Substitutions in an antibody against an HTH cro/C1-type domain-containing protein

Target, an HTH cro/C1-type domain-containing protein: MQSPLRILRKSQGMTLSCVAKGVDIDPGNLSRIERGQQIASLDIAERLVRFFSGKINELEILYPHRYSNCTGASTDIKPQE

Starting antibody Fv, numbered sequentially along each chain: VH: QVQLQESGPGLVKPSETLSLTCTVSGFLTGADFLHWVRQAPGKGLEWLGVIQAPETLPYNTPFTSRLTISVDTSKNQFSLKLSSVTAADTAVYYCAREDLEWNTHWGQGTLVTVSS VL: EIVLTQSPDFQSVTPKEKVTITCRASQSVLEELHWYQQKPDQSPKLLIKHATTLVSGIPSRFSGSGSGTDFTLTINSLEAEDAATYYCQQDDKLPYTFGQGTKLEIK

Folding the sequences together gives this model.
Amino acid sequence: MQSPLRILRKSQGMTLSCVAKGVDIDPGNLSRIERGQQIASLDIAERLVRFFSGKINELEILYPHRYSNCTGASTDIKPQE
Amino acid sequence: QVQLQESGPGLVKPSETLSLTCTVSGFLTGADFLHWVRQAPGKGLEWLGVIQAPETLPYNTPFTSRLTISVDTSKNQFSLKLSSVTAADTAVYYCAREDLEWNTHWGQGTLVTVSS
Amino acid sequence: EIVLTQSPDFQSVTPKEKVTITCRASQSVLEELHWYQQKPDQSPKLLIKHATTLVSGIPSRFSGSGSGTDFTLTINSLEAEDAATYYCQQDDKLPYTFGQGTKLEIK
């Protein structure tokens, strides 16, 4: 799964290591958070929101499956449902 | 399901510009990453570049200064231009789409021969 | 640029045998390493994504392991249809790169 976080990071041309250093986490953990295989803590989510200047919110980081356009995801997240 | 089709001239003269278009069936979204990859006859795969649809991509890594990649979301197309070609640019050119699940969908490939 | 070096370049294999292909990166690519299969005159086909995740529809005899610089693709019981060239690919750092390929043939 490619979460909103992974798409945002890649769209800005940033590496996992660059972002992970900027928010003080392990880049492997960041990779798994971005792929929905590990849940970010509330603190890490807040630091990521600040790192990206609010271009992403905590819900998009904590609940990435809500934002899937390909699966008919929850209407709570995707208004075109 | 998702289908990609490369189109363009199969023969290009040295020093000219190679120009290819990839048409994507279905709808391009802002989550799509679109790639060009080539493979010289009998050789391995070589990644050329990536662009995000819609076309406002903050990174577009040209393979060389000769390379331009663009996207037209109104036509569900993205394009490759490679200037000043030589025989070394003879290859099968593939377009590929990276979806939300990180699955990649590839076109059939089109052979481009650089020859006088 | 990250160089991916596969081993072996070529292997002739008897059906039902276990096959192991390695990919070594010149610097860490974390878990951002993917495996493709390519049969003659066909487009590449994704087998394994993010080092270990089997793509839906790919037979369970295929598996991947590793992280950082050392990665392995395993075929536990080779089938005749697995004769192909296999590539590793990284998308951790631009420019993205492929390994040189490993050609498997059936004895």

Every structure here is predicted, and every binding outcome is inferred from those models rather than measured.

1. Q: With the starting design as the baseline, what does changing VH tyrosine 59 to asparagine do? A: Predicted affinity decreases sharply. In CDR-H2, Tyr59 hydrogen-bonds to the backbone of target Lys10 and rests against target Gly13. The variant cannot be placed reliably on the target. Asparagine can also donate hydrogen bonds, but is probably too short to replace the ring and its hydroxyl.

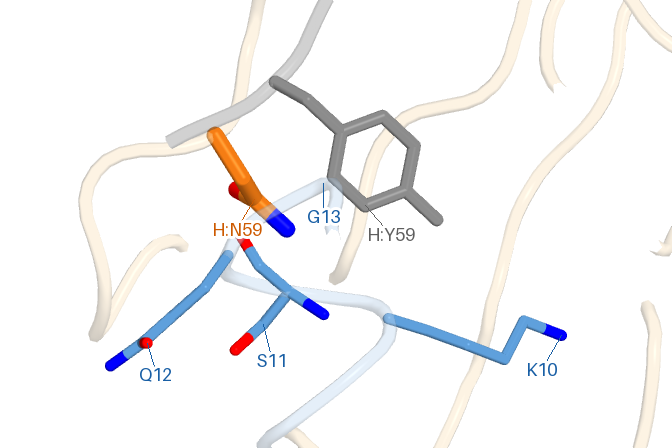
VH tyrosine 59 (gray, old) to asparagine (orange, new), with target Lys10, Ser11, Gln12 and Gly13 (blue). The close-ups each come from a single predicted structure, whose polar contacts are dashed; a bond that most other predictions lack is treated as absent in the text.

2. Q: How does VH tryptophan 102 to glutamate fare? A: It is computed to be favorable and becomes the baseline. Trp102, in CDR-H3, lies against target Gln2. Glutamate keeps that contact, packs against target Arg6 and forms salt bridges with target Arg6 and Lys10. An acid appears to complement this basic patch better than an aromatic ring.

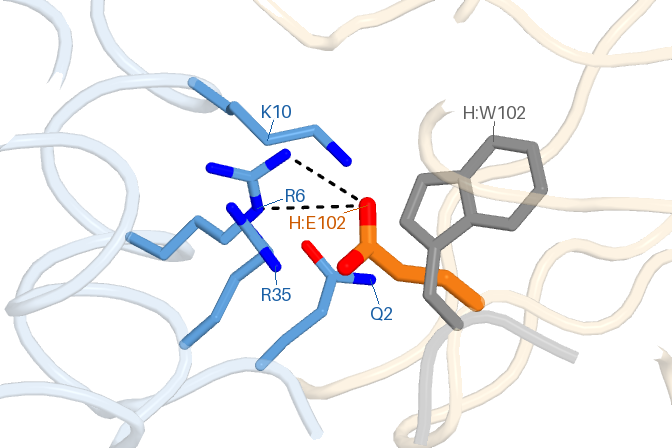
VH tryptophan 102 to glutamate, with target Gln2, Arg6, Lys10 and Arg35.

3. Q: What follows from VH glutamate 98 to phenylalanine? A: Predicted affinity is lower. This CDR-H3 glutamate hydrogen-bonds to target Gln2 and pairs with target Lys10, whereas phenylalanine only grazes Gln2. The binder shifts, and VH Asp99 and Leu100 lose their backbone hydrogen bonds to Gln2. Contacts gained by VH Glu101 and VL Asp91 apparently cannot replace that polar network.

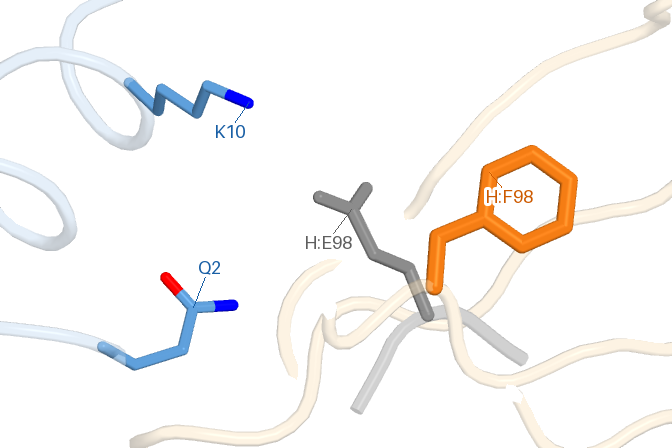
VH glutamate 98 to phenylalanine, with target Gln2 and Lys10.

4. Q: What is the effect of VL leucine 30 to serine? A: The substitution is predicted to be strongly deleterious. Leu30, in CDR-L1, covers target Leu16 and Pro27, which serine hardly reaches. A small polar side chain probably leaves this hydrophobic patch poorly buried.

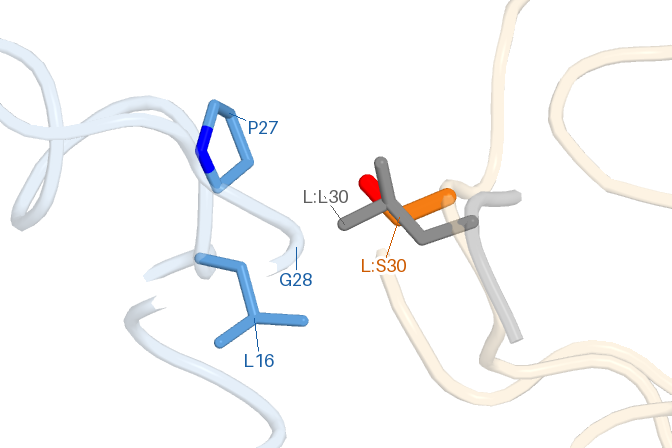
VL leucine 30 to serine, with target Leu16, Pro27 and Gly28.

5. Q: How does VL aspartate 92 to glycine compare with the baseline? A: Predicted affinity is much lower. Asp92, in CDR-L3, only brushes target Thr15 and Leu16, yet the variant yields no dependable model of the complex. Such light contacts do not explain the loss, though glycine may make the loop too flexible.

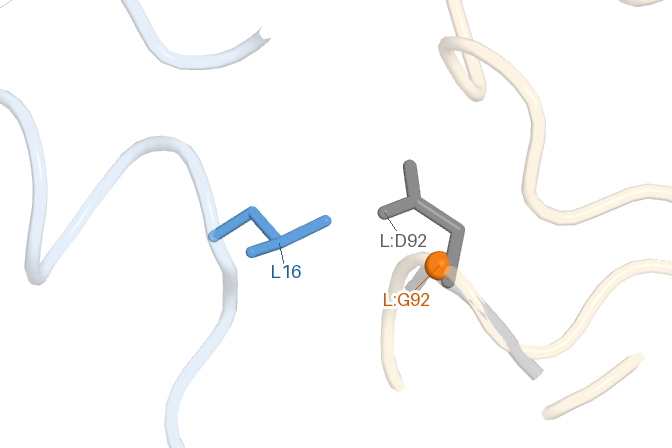
VL aspartate 92 to glycine, with target Leu16.

6. Q: In the same loop, what about VL leucine 94 to histidine? A: It is computed to be highly unfavorable. Leu94 makes only glancing contact with target Gly13, and with histidine the binder's placement becomes uncertain. The contacts leave the cause open; leucine might help support the surrounding loops.

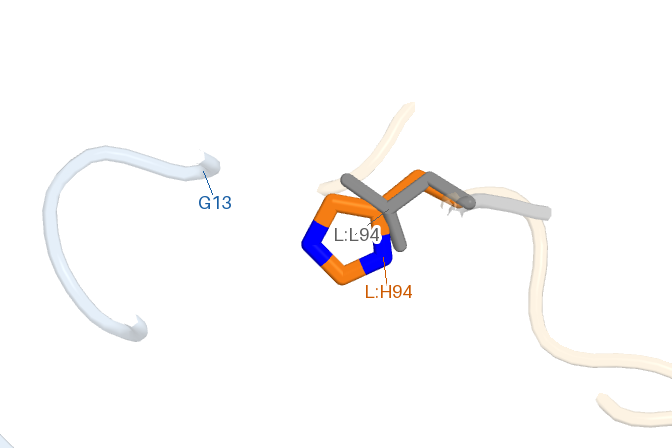
VL leucine 94 to histidine, with target Gly13.

7. Q: What does VL leucine 30 to valine do? A: Predicted affinity increases, and valine joins the baseline. Like leucine, it sits against target Leu16 and Pro27. Together with round 4, this suggests that the patch prefers a nonpolar partner. The contacts do not show why valine outranks leucine, although its compact, less flexible side chain may fit more easily.

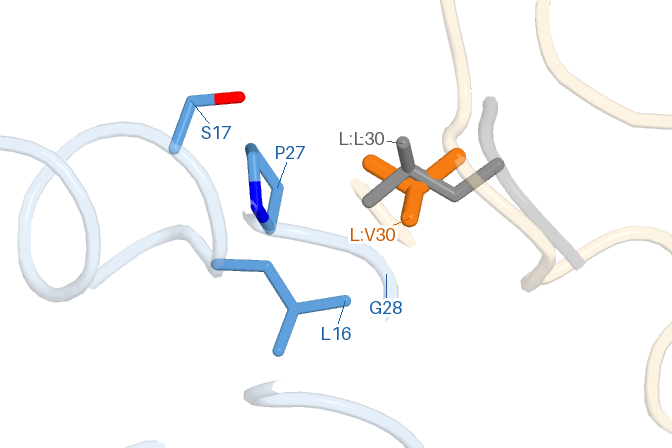
VL leucine 30 to valine, with target Leu16, Ser17, Pro27 and Gly28.

8. Q: What happens with VL glutamate 31 to asparagine? A: Predicted affinity decreases steeply. Glu31, in CDR-L1, forms salt bridges with target Arg32 and Arg35, while the variant has no trustworthy bound arrangement. Removing the negative charge beside these arginines is a likely cause.

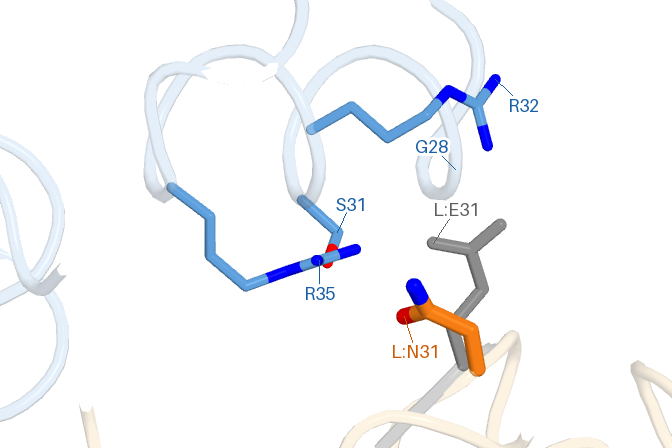
VL glutamate 31 to asparagine, overlaid on the baseline pose, with target Gly28, Ser31, Arg32 and Arg35.

9. Q: How does VH glutamate 102 to histidine fare? A: It is predicted to be deleterious. The salt bridges to target Arg6 and Lys10 disappear, and histidine merely skims target Gln2. The binder moves, bringing VL Asp91 to target Lys10 and VL Lys93 to target Thr15. A mostly neutral ring seems a poor replacement for the acid.

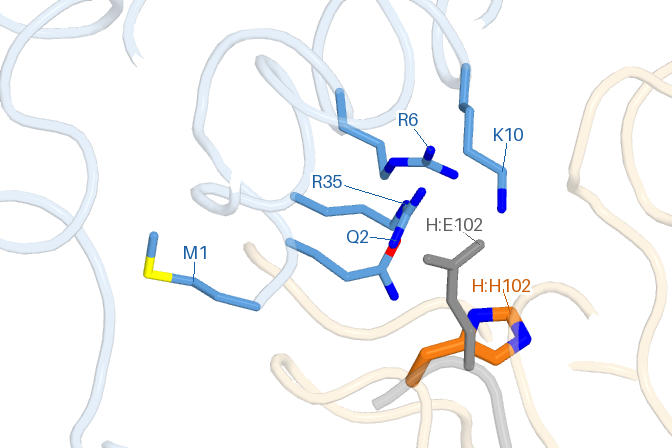
VH glutamate 102 to histidine, with target Met1, Gln2, Arg6, Lys10 and Arg35.

10. Q: What results from VL glutamate 31 to glutamine? A: Predicted affinity is lower. Salt bridges to target Arg32 and Arg35 give way to a hydrogen bond with Arg35. The binder resettles, with VH Tyr59 against target Gly13 and VL Lys93 against target Thr15. Because glutamine keeps glutamate's length, this round points to charge as the missing feature.

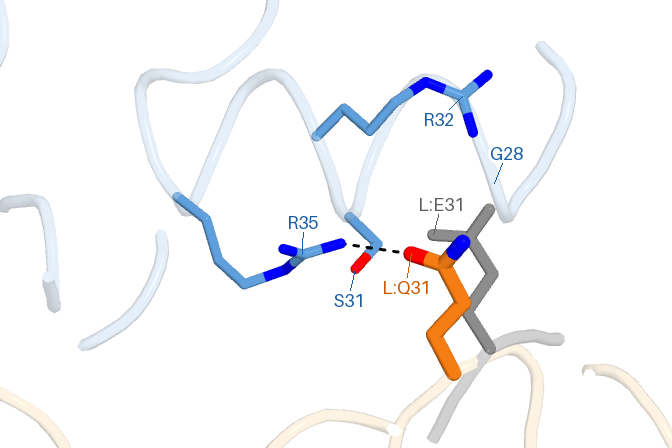
VL glutamate 31 to glutamine, with target Gly28, Ser31, Arg32 and Arg35.

11. Q: What is the effect of VL histidine 50 to tryptophan? A: It is predicted to be roughly neutral, so histidine stays. Either ring at this CDR-L2 position leans on target Arg35, and the larger one finds no additional partner.

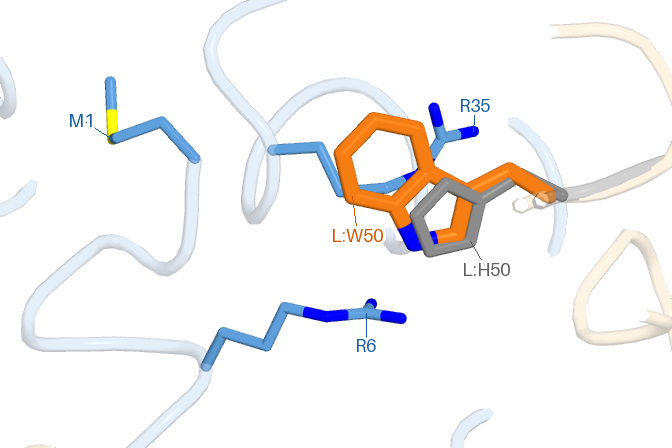
VL histidine 50 to tryptophan, with target Met1, Arg6 and Arg35.

12. Q: What about VH glutamate 101 to tyrosine? A: Predicted affinity is essentially unchanged, and the baseline keeps glutamate. Glu101, in CDR-H3, scarcely meets target Met1, whereas both tyrosine and neighboring VH Leu100 pack against it in the variant. Chain ends are often mobile, so covering this one may be worth little.

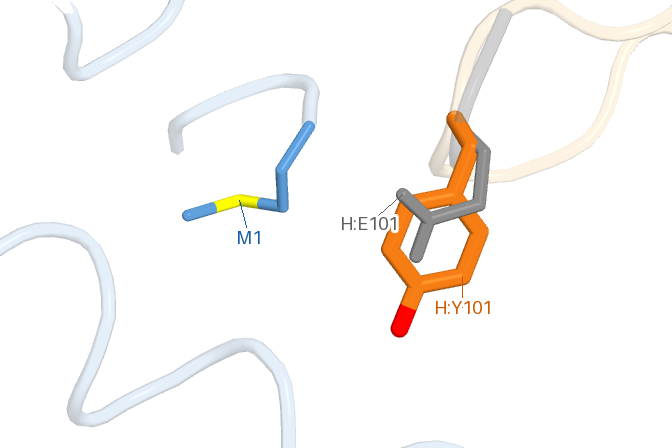
VH glutamate 101 to tyrosine, with target Met1.

13. Q: What follows from VH proline 54 to leucine? A: The substitution is predicted to be beneficial and is carried forward. Pro54, in CDR-H2, has no consistent target partner, but leucine reaches target Thr71. VH Ala31 also gains a backbone hydrogen bond to target Gln2, and VH Leu100 meets target Ser68. Added packing, release of proline's backbone constraint, or both could be responsible.

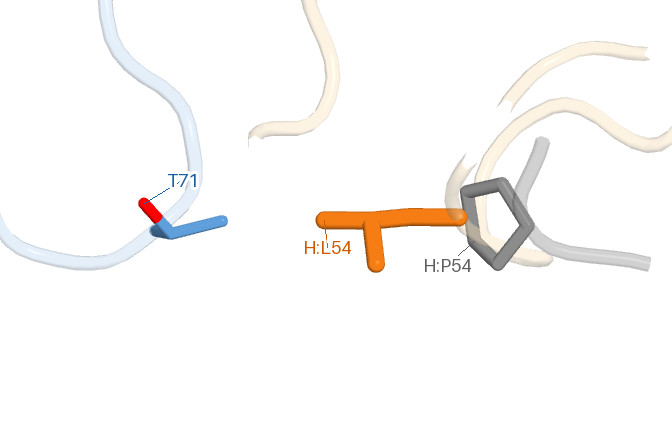
VH proline 54 to leucine, with target Thr71.

14. Q: How does VH glutamate 102 to aspartate compare with the baseline? A: It is computed to be unfavorable. Aspartate retains the salt bridge to target Arg6 and hydrogen-bonds to target Gln2 and the Met1 backbone, but loses the bridge to target Lys10. Although VL His50 gains a hydrogen bond to Arg6, VH Ala31, Phe33 and Asp99 lose contacts with Gln2. Reach therefore seems to matter alongside charge.

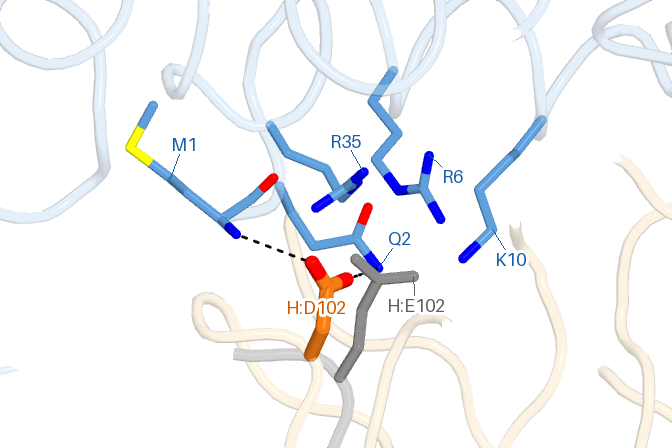
VH glutamate 102 to aspartate, with target Met1, Gln2, Arg6, Lys10 and Arg35.

15. Q: What does VL glutamate 31 to aspartate do? A: Predicted affinity is higher, making this the baseline. Aspartate keeps the salt bridge to target Arg35 and trades the one to target Arg32 for a hydrogen bond with target Ser31. VH Glu102 gains contacts with target Met1 and Arg35, while VH Ala31, VH Asp99 and VL Glu32 lose hydrogen bonds. Given rounds 8 and 10, a shorter side chain appears to suit this site provided it remains charged.

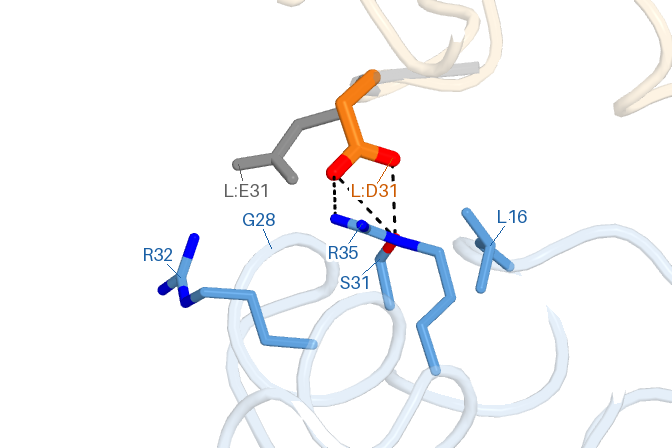
VL glutamate 31 to aspartate, with target Leu16, Gly28, Ser31, Arg32 and Arg35.

16. Q: What happens with VH glycine 30 to glutamate? A: Predicted affinity decreases greatly. Gly30, in CDR-H1, lightly contacts target Ile7, and glutamate finds no lasting partner. VH Glu102 leaves target Arg35 and VL Asp91 loses its salt bridge to target Lys10, although VL Glu32 also escapes the like charge of target Glu34. The effect looks indirect, perhaps because the loop needs glycine's small size or backbone freedom.

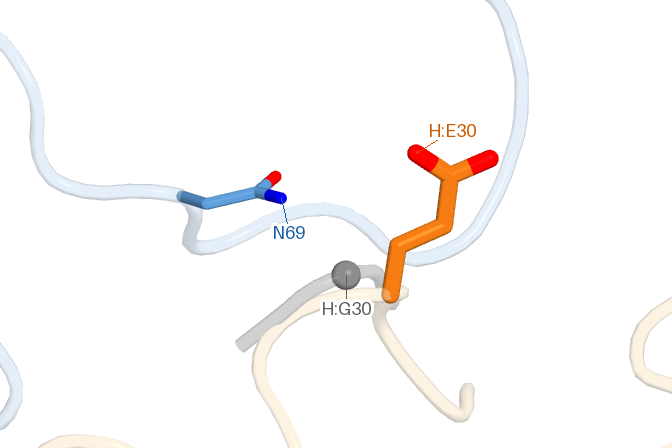
VH glycine 30 to glutamate, with target Asn69.

The best design combines VH proline 54 to leucine, VH tryptophan 102 to glutamate, VL leucine 30 to valine and VL glutamate 31 to aspartate. Its interface is confidently modelled, and its predicted affinity is far higher than the starting design's.

Its sequence: VH: QVQLQESGPGLVKPSETLSLTCTVSGFLTGADFLHWVRQAPGKGLEWLGVIQALETLPYNTPFTSRLTISVDTSKNQFSLKLSSVTAADTAVYYCAREDLEENTHWGQGTLVTVSS VL: EIVLTQSPDFQSVTPKEKVTITCRASQSVVDELHWYQQKPDQSPKLLIKHATTLVSGIPSRFSGSGSGTDFTLTINSLEAEDAATYYCQQDDKLPYTFGQGTKLEIK

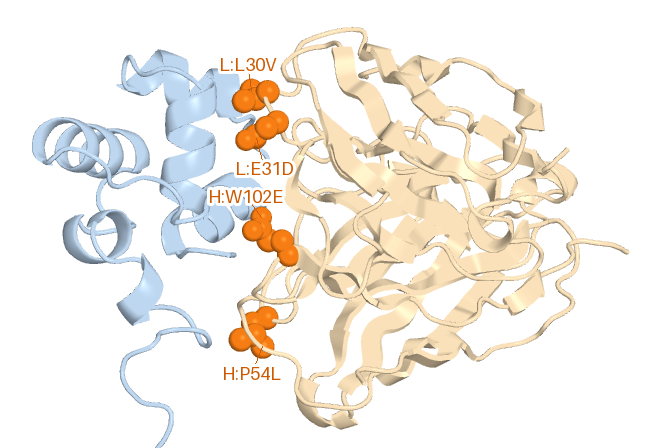
The whole final complex, with the target pale blue, the binder pale orange and side chains that differ from the start as orange spheres.

Against this target, the predictions favor acids of suitable length facing its basic residues. In the final model, VH Glu102 and VL Glu32 pair with target Arg6, VH Glu98 and VL Asp91 with target Lys10, VL Asp92 with target Arg9, and VL Asp31 with target Arg35. The preferred length depends on the site: glutamate at VH 102, aspartate at VL 31.

They also favor a compact nonpolar residue at VL 30 against target Leu16 and Pro27, and hydrogen bonds to target Gln2 from VH Glu98 and the VH Leu100 backbone. Leucine is preferred to proline at VH 54, although its contact with target Thr71 is not evident in the final model. Histidine and tryptophan serve about equally at VL 50, as do glutamate and tyrosine at VH 101.

The predictions disfavor removing the charge at VH 98, VH 102 or VL 31, and placing serine at VL 30. They also support keeping VH Gly30, VH Tyr59, VL Asp92 and VL Leu94, where each replacement tried is computed to be very costly, even when the original contact looks slight.